Client: The target is a bacterial antibiotic biosynthesis monooxygenase: MSNTVYWLLETIIKDGESENLKALMDEMVSATKENEPGAIIYDWSVSEDGKKCNILEMYKDSEAVMNHMGIFGKNYAARFMSILEIKKYVCYGNPDEKVVSALSKLGVVFMKPLGGFHR

The starting nanobody, numbered sequentially along its chain, is: EVKLVESGGGLVQPGGSLRLSCAASGRGPNFKGLGWYRQTPGKQRDLVAGIYKNGRPDYGDSVKGRFTISRDNTKNTVYLQMNSLKPEDTAVYYCAALAWDEDEKVLALYWGQGTQVTVSS

Structure prediction before any mutation:
């Protein structure tokens, strides 16, 4: 199995925050794309009714996860949480001990790989 | 290390009021957000109210207009004023803090032990 770590972050968009969400998403996607070559997938999507925002994230390894989470925690977390309510956060792949410790502090649920592939 | 201590829960009749308090202590006041969640048996914790670094409050739909969150920055204390209580508000209420640890470079979500609120005649 590869060293990748990934999750689908499922959120609810708070009332009246749709424009702030777009501004935050534009900023975070741009910064991640420019500064984090270890972020393989960083893909924000909204539901048809406009009430949910799901963020699909894949990182090449645990070092890339820790780098992203550090930037998020320092620069974006308060703003993110003022706009979105996290409903489900499940981590897949092969996180190392540091990632497990850090994400566990956020209440993340971990699923062990059973089988499968991604290219 | 962050420690959260809730108080103010109890038994109250429908239509009554309670005020919950949560004292946050620990390493430096670097909270990204403070808030209240509640949990009924067999369900996940739901957001009741949150207050973030910019001071703007946020509320769950079922409590808007009835509950008010406020913060005393000098005491690192967050309050939840609960008015017009309904039997559906019966739950264990948890204080939560989202904190950035500059030394460890980690974001962490801390929980109190919970306080029971029961709305019953």
């Amino acid at each position: 199995m590869s060293n990748t770590v990934y999750w689908l972050l499922e959120t609810i968009i708070k009332d009246g925050e749709s424009e702030n969400l777009k501004a935050l998403m534009d900023e975070m996607v741009s910064a991640t794309k420019e500064n984090e070559p270890g972020a393989i997938i960083y893909d924000w999507s909204v539901s048809e009714d406009g009430k949910k925002c799901n963020i699909l994230e894949m990182y090449k390894d645990s070092e890339a996860v820790m780098n992203h989470m550090g930037i998020f925690g320092k620069n974006y977390a308060a703003r993110f949480m003022s706009i979105l309510e996290i409903k489900k956060y499940v981590c897949y792949g092969n996180p190392d001990e540091k990632v497990v410790s850090a994400l566990s502090k956020l209440g993340v649920v971990f699923m062990k790989p059973l089988g499968g592939f991604h290219r | 290390e962050v420690k959260l201590v809730e108080s103010g829960g109890g038994l109250v009749q429908p239509g009554g009021s309670l005020r919950l308090s949560c004292a946050a202590s620990g390493r430096g006041p670097n909270f990204k957000g403070l808030g209240w969640y509640r949990q009924t048996p067999g369900k996940q914790r739901d957001l009741v109210a949150g207050i973030y670094k910019n001071g703007r409050p946020d509320y769950g739909d079922s409590v808007k207009g009835r509950f008010t969150i406020s913060r005393d920055n000098t005491k690192n204390t967050v309050y939840l004023q609960m008015n017009s209580l309904k039997p559906e508000d019966t739950a264990v209420y948890y204080c939560a803090a989202l904190a950035w640890d500059e030394d460890e470079k980690v974001l962490a979500l801390y929980w109190g032990q919970g306080t029971q609120v029961t709305v019953s005649s």

Consultant: All structures and binding effects here are computed predictions rather than measurements.

Client: In the binder's CDR3, Ala108 rests against target Lys105. What would you anticipate from A108G?

Consultant: An improvement in predicted binding, so this mutant becomes the reference. Gly108 only grazes target Lys105 and Leu106. The contacts don't explain the gain, though glycine may help the loop settle.

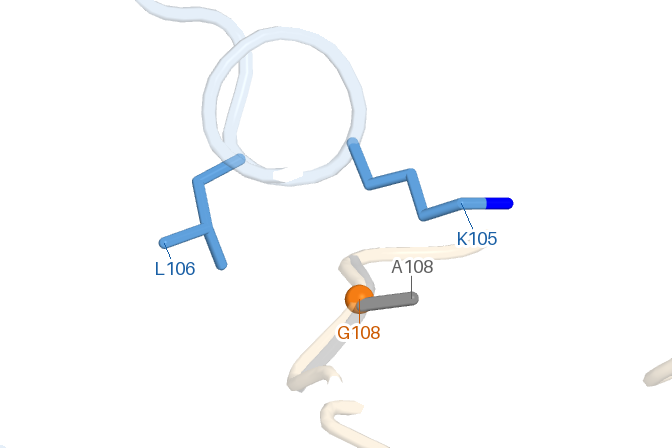
A108G beside target Lys105 and Leu106, with the old side chain gray, the new residue orange and the target's residues blue. Each close-up shows one of several predicted models, with close polar atoms joined by dashes; some don't hold up in repeat predictions, and the text doesn't count them.

Client: Asp58 in CDR2 forms a salt bridge with target Lys14. Should D58S be considered a downgrade?

Consultant: No, it is a predicted upgrade, and it joins A108G in the reference. Ser58 lies against Lys14 and hydrogen-bonds to it. A small hydroxyl may fit here better than a carboxylate, even though binder Asp46 now approaches the similarly charged target Glu85.

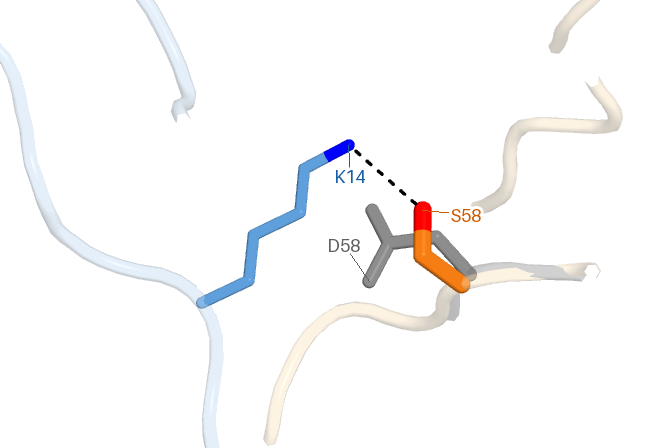
D58S beside target Lys14.

Client: Pro29 in CDR1 has no stable contact with the target. Is P29I an improvement over the reference?

Consultant: No, it is modelled as on par, and the reference stays. Ile29 makes no lasting contact either, which probably explains the tolerance. Elsewhere, binder Glu102 loses its salt bridge to target Lys74, while binder Asp46 parts from target Glu85.

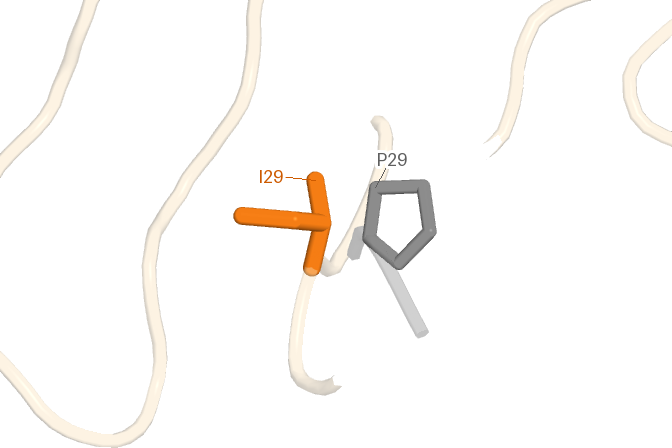
P29I, with no target residue near enough to draw.

Client: Binder Lys32 hydrogen-bonds to the backbone of target Lys74 and touches Ala78. Binder Trp100 covers target Gly70, Gly73 and Lys74. Should K32S with W100F be avoided?

Consultant: Yes, predicted binding drops sharply, and the mutant has no reliable placement on the target. Both side chains shrink and may lose their hold on this helical surface, but the pair alone cannot apportion the blame.

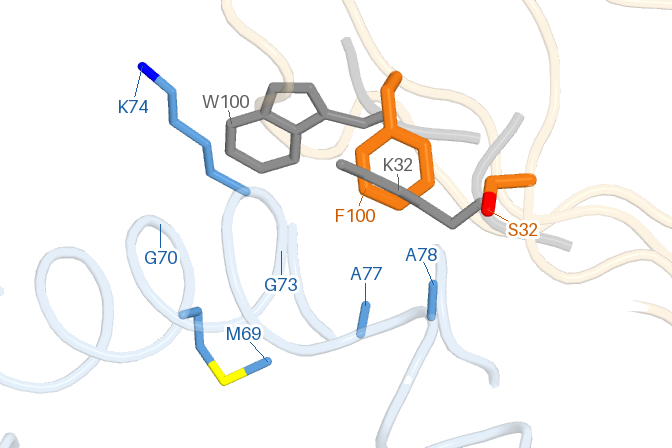
K32S and W100F overlaid on the reference pose, near target Gly70, Gly73, Lys74 and Ala78.

Client: Arg56 in CDR2 makes a salt bridge with target Glu17. Does the binder lose affinity with R56K plus W100Y, which alters the ring over those target glycines?

Consultant: Yes, much of the expected affinity is lost, and the binding geometry is uncertain. Lysine keeps the charge with less reach, and tyrosine offers a smaller, more polar ring. Either could be responsible.

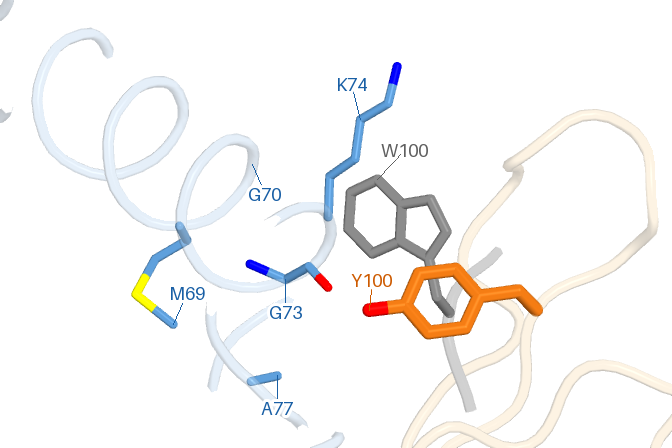
W100Y overlaid on the reference pose, near target Gly70, Gly73 and Lys74.

Client: Asn30 in CDR1 makes no consistent target contact. What outcome would you expect from N30T?

Consultant: Essentially no change in predicted binding, so it is not carried forward. Thr30 also stays out of contact, suggesting a peripheral position, although binder Tyr52 loses its hydrogen bond to the backbone of target Met81.

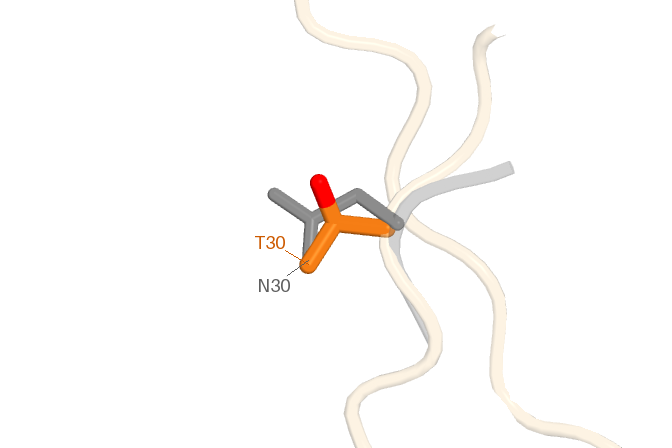
N30T, with no target residue within drawing range.

Client: Leu107 in CDR3 nestles among target Phe72, Gly73, Ala77 and Leu106. Would L107F count as a downgrade?

Consultant: Yes, a large one in the predictions. Phe107 touches the same residues, but the salt bridge from binder Glu102 to target Lys74 disappears. The bulkier, flat ring may fit this hydrophobic patch only by displacing the loop.

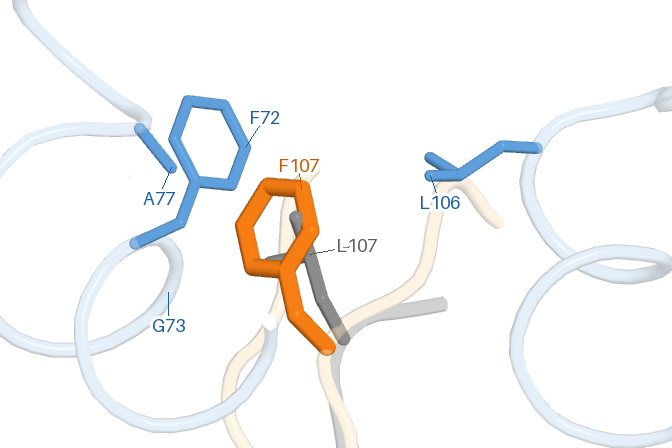
L107F among target Phe72, Gly73, Ala77 and Leu106.

Client: Binder Tyr52 and Ser58 both hydrogen-bond to target Lys14. Tyr52 also lies against target Met81 and Ser82 and bonds to the Met81 backbone. Does Y52Q with S58T improve on the reference?

Consultant: No, it is computed to be a big step backward, with no dependable bound arrangement. Glutamine lacks the aromatic face, and threonine's extra methyl could crowd Lys14, but their effects cannot be separated.

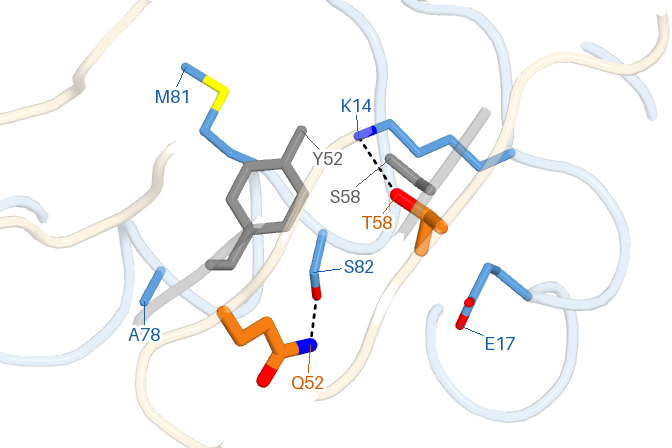
Y52Q and S58T near target Lys14, Met81 and Ser82.

Client: In CDR3, Leu98 contacts target Met81, while Gly108 brushes target Lys105 and Leu106. Should we avoid L98Y with G108Q?

Consultant: Yes, modelled binding falls steeply, and the new contacts cannot be trusted. Both mutations add bulk, so crowding is plausible, though neither is tested alone.

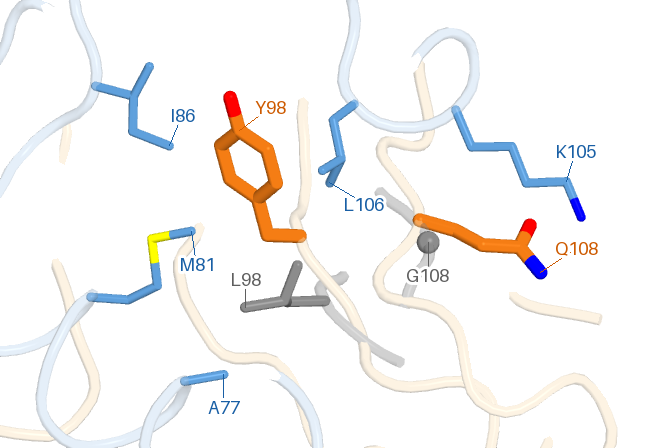
L98Y and G108Q near target Met81, Lys105 and Leu106.

Client: Binder Lys32 holds target Lys74 and Ala78, and binder Leu107 occupies the patch around target Phe72. Does K32V with L107E cost affinity?

Consultant: Yes, a great deal by prediction, and no convincing complex emerges. Valine cannot make lysine's side-chain hydrogen bond, and glutamate brings a charge to a nonpolar surface. Either or both may account for the loss.

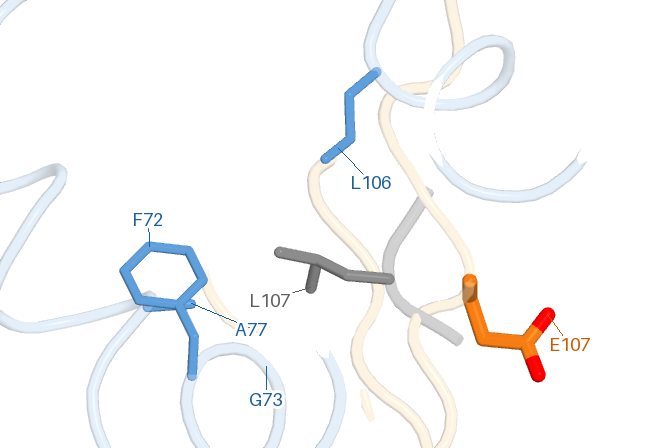
L107E overlaid on the reference pose, among target Phe72, Gly73, Ala77 and Leu106.

Client: Back to binder Trp100, over target Gly70, Gly73 and Lys74. What would you anticipate from W100F alone?

Consultant: A large decline in predicted binding, with the binder's position left uncertain. This mutation is therefore damaging even without K32S. Glycines leave a shallow stretch on a helix, which tryptophan's broad double ring probably covers better than a single ring can.

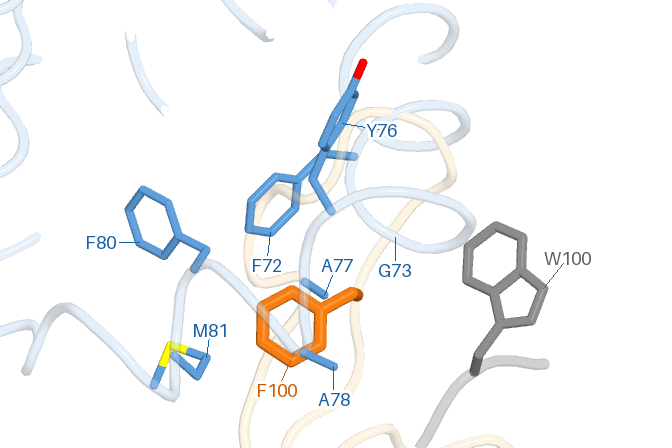
W100F overlaid on the reference pose, near target Phe72, Gly73 and Ala77.

Client: Binder Leu98 leans on target Met81. Should L98I be regarded as a downgrade?

Consultant: Yes, it is a predicted downgrade. Ile98 keeps no steady hold on the target. Isoleucine is similarly hydrophobic but branches nearer the backbone, so its shape may keep it from reaching Met81.

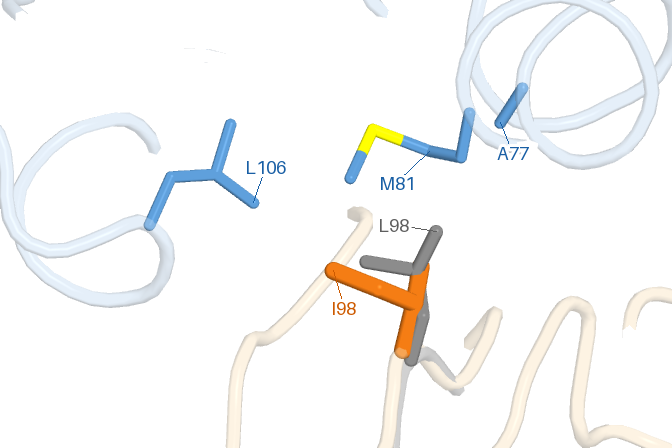
L98I near target Ala77, Met81 and Leu106.

Client: Glu102 in CDR3 pairs with the charge of target Lys74. Is E102H an improvement?

Consultant: No, it is modelled as a major step backward. His102 has no stable target contact, and as histidine is mostly neutral, the missing salt bridge is a likely contributor. Binder Tyr52 also gains contact with target Ala78 and loses its bond to the Met81 backbone. The bridge may not be the whole explanation, since P29I loses it at no evident cost.

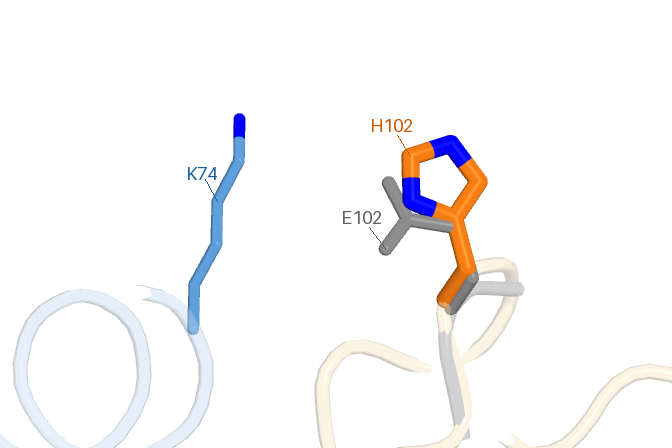
E102H beside target Lys74.

Client: Pro57 in CDR2 has no regular target contact, and binder Gly108 only skims target Lys105 and Leu106. Should P57I with G108Y be avoided?

Consultant: No, the pair boosts predicted binding, and both mutations enter the reference. Tyr108 rests against target Lys105, while Ile57 remains out of contact. Binder Lys32 adds a hydrogen bond to the backbone of target Gly73 and contact with Ala77, and binder Asn54 now hydrogen-bonds to target Ser82. The ring may suit lysine's long hydrocarbon stem, or removing proline may relax CDR2, so neither mutation can take sole credit.

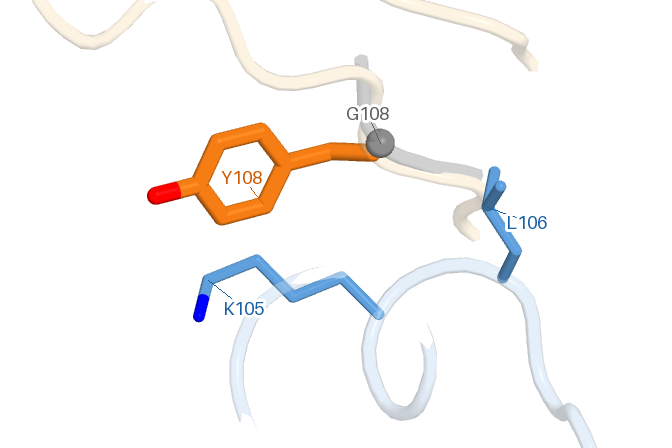
G108Y beside target Lys105 and Leu106.

Client: In this reference, Val106 in CDR3 touches target Ala102. Does the V106P mutant lose affinity?

Consultant: Yes, expected affinity falls heavily, and no reliable binding mode is found. Proline restricts the backbone and removes its amide hydrogen, which may distort the loop just before binder Leu107.

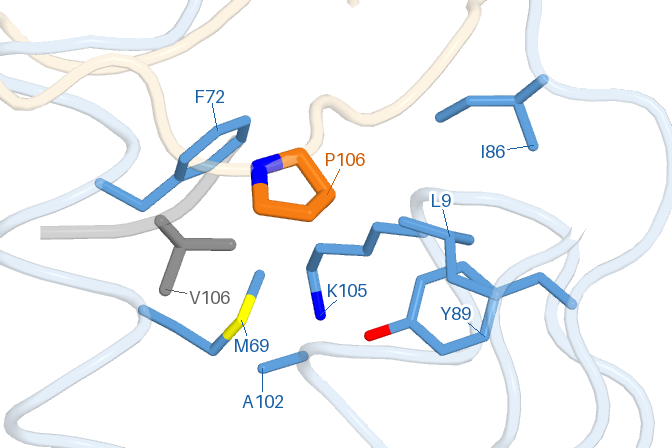
V106P overlaid on the reference pose, near target Phe72, Ala102 and Lys105.

Client: Binder Leu107 still meets target Phe72, Gly73, Ala77 and Leu106. Is L107I a downgrade from the reference?

Consultant: Yes, it is computed to be one. Ile107 keeps the other contacts but misses Phe72. Binder Lys32 loses its links to target Gly73 and Ala77, and binder Glu102 loses its salt bridge, although binder Leu98 picks up target Ala77 and Met81. Taken with L107F, this suggests that the patch needs leucine's shape as well as its hydrophobicity.

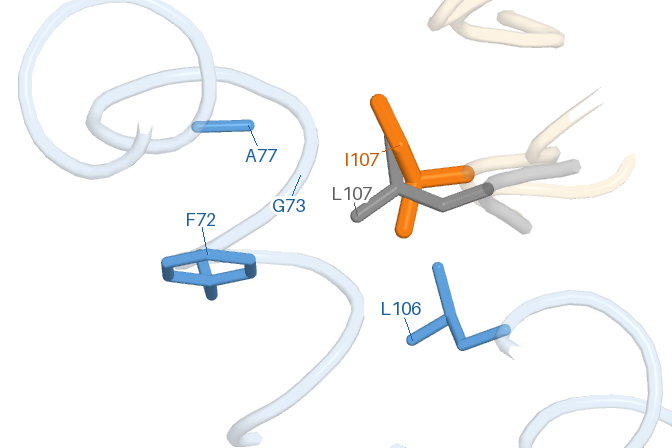
L107I among target Phe72, Gly73, Ala77 and Leu106.

Client: Binder Arg56 bridges to target Glu17 and touches Ser82, while binder Ser58 hydrogen-bonds to target Lys14. What would you expect from R56L with S58I?

Consultant: A steep decline in predicted binding, with no trustworthy placement. Neither new side chain can form a salt bridge or hydrogen bond, which probably leaves these target charges without partners. The share due to each mutation is unknown.

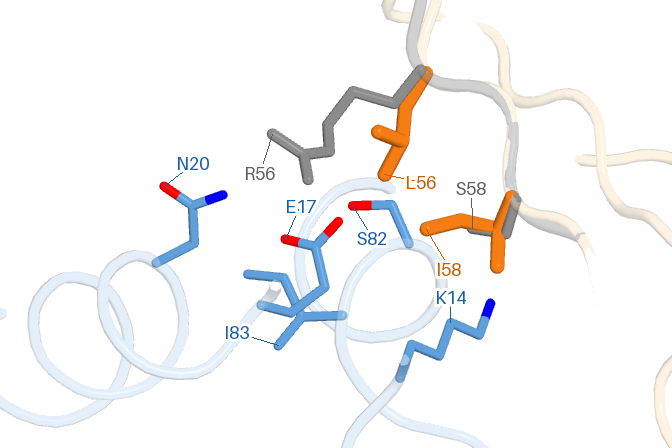
R56L and S58I overlaid on the reference pose, near target Lys14, Glu17 and Ser82.

Client: Which design comes out best overall?

Consultant: The one carrying P57I, D58S and A108Y relative to the start. It is predicted to bind far better than the starting nanobody, with a confidently modelled interface: EVKLVESGGGLVQPGGSLRLSCAASGRGPNFKGLGWYRQTPGKQRDLVAGIYKNGRISYGDSVKGRFTISRDNTKNTVYLQMNSLKPEDTAVYYCAALAWDEDEKVLYLYWGQGTQVTVSS

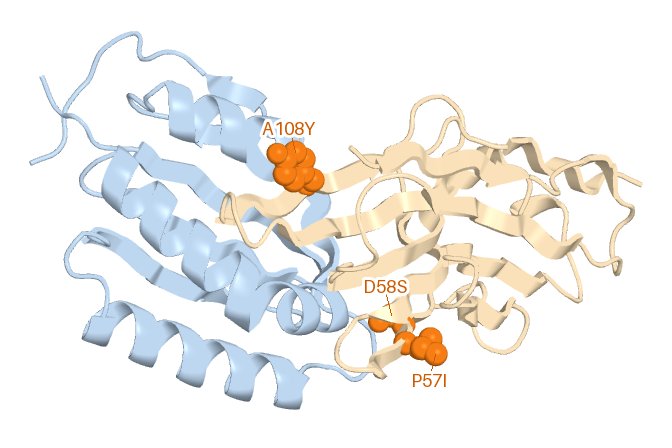
The final complex, with the target pale blue, the binder pale orange and the side chains that differ from the start as orange spheres.

Client: What does this target want from a binder?

Consultant: The predictions favor a CDR3 closely shaped to the target's helices. That means Trp100 over target Gly70 and Gly73, Leu107 against the patch around target Phe72, leucine at binder position 98, and acidic Glu102 facing target Lys74. Binder position 108 allows more variety, with glycine outperforming alanine and tyrosine doing better still alongside Ile57.

In CDR2, they favor small, polar Ser58 for target Lys14. They also support keeping binder Arg56 for target Glu17, binder Tyr52 for target Met81 and Ser82, and CDR1's Lys32 for the target's helical backbone, though those residues are only mutated in pairs. Binder positions 29 and 30 tolerate the mutations tried.

The predictions argue against a smaller ring at binder position 100, histidine at 102, proline at 106, isoleucine at 98 or 107, phenylalanine at 107, and a nonpolar pair at 56 and 58.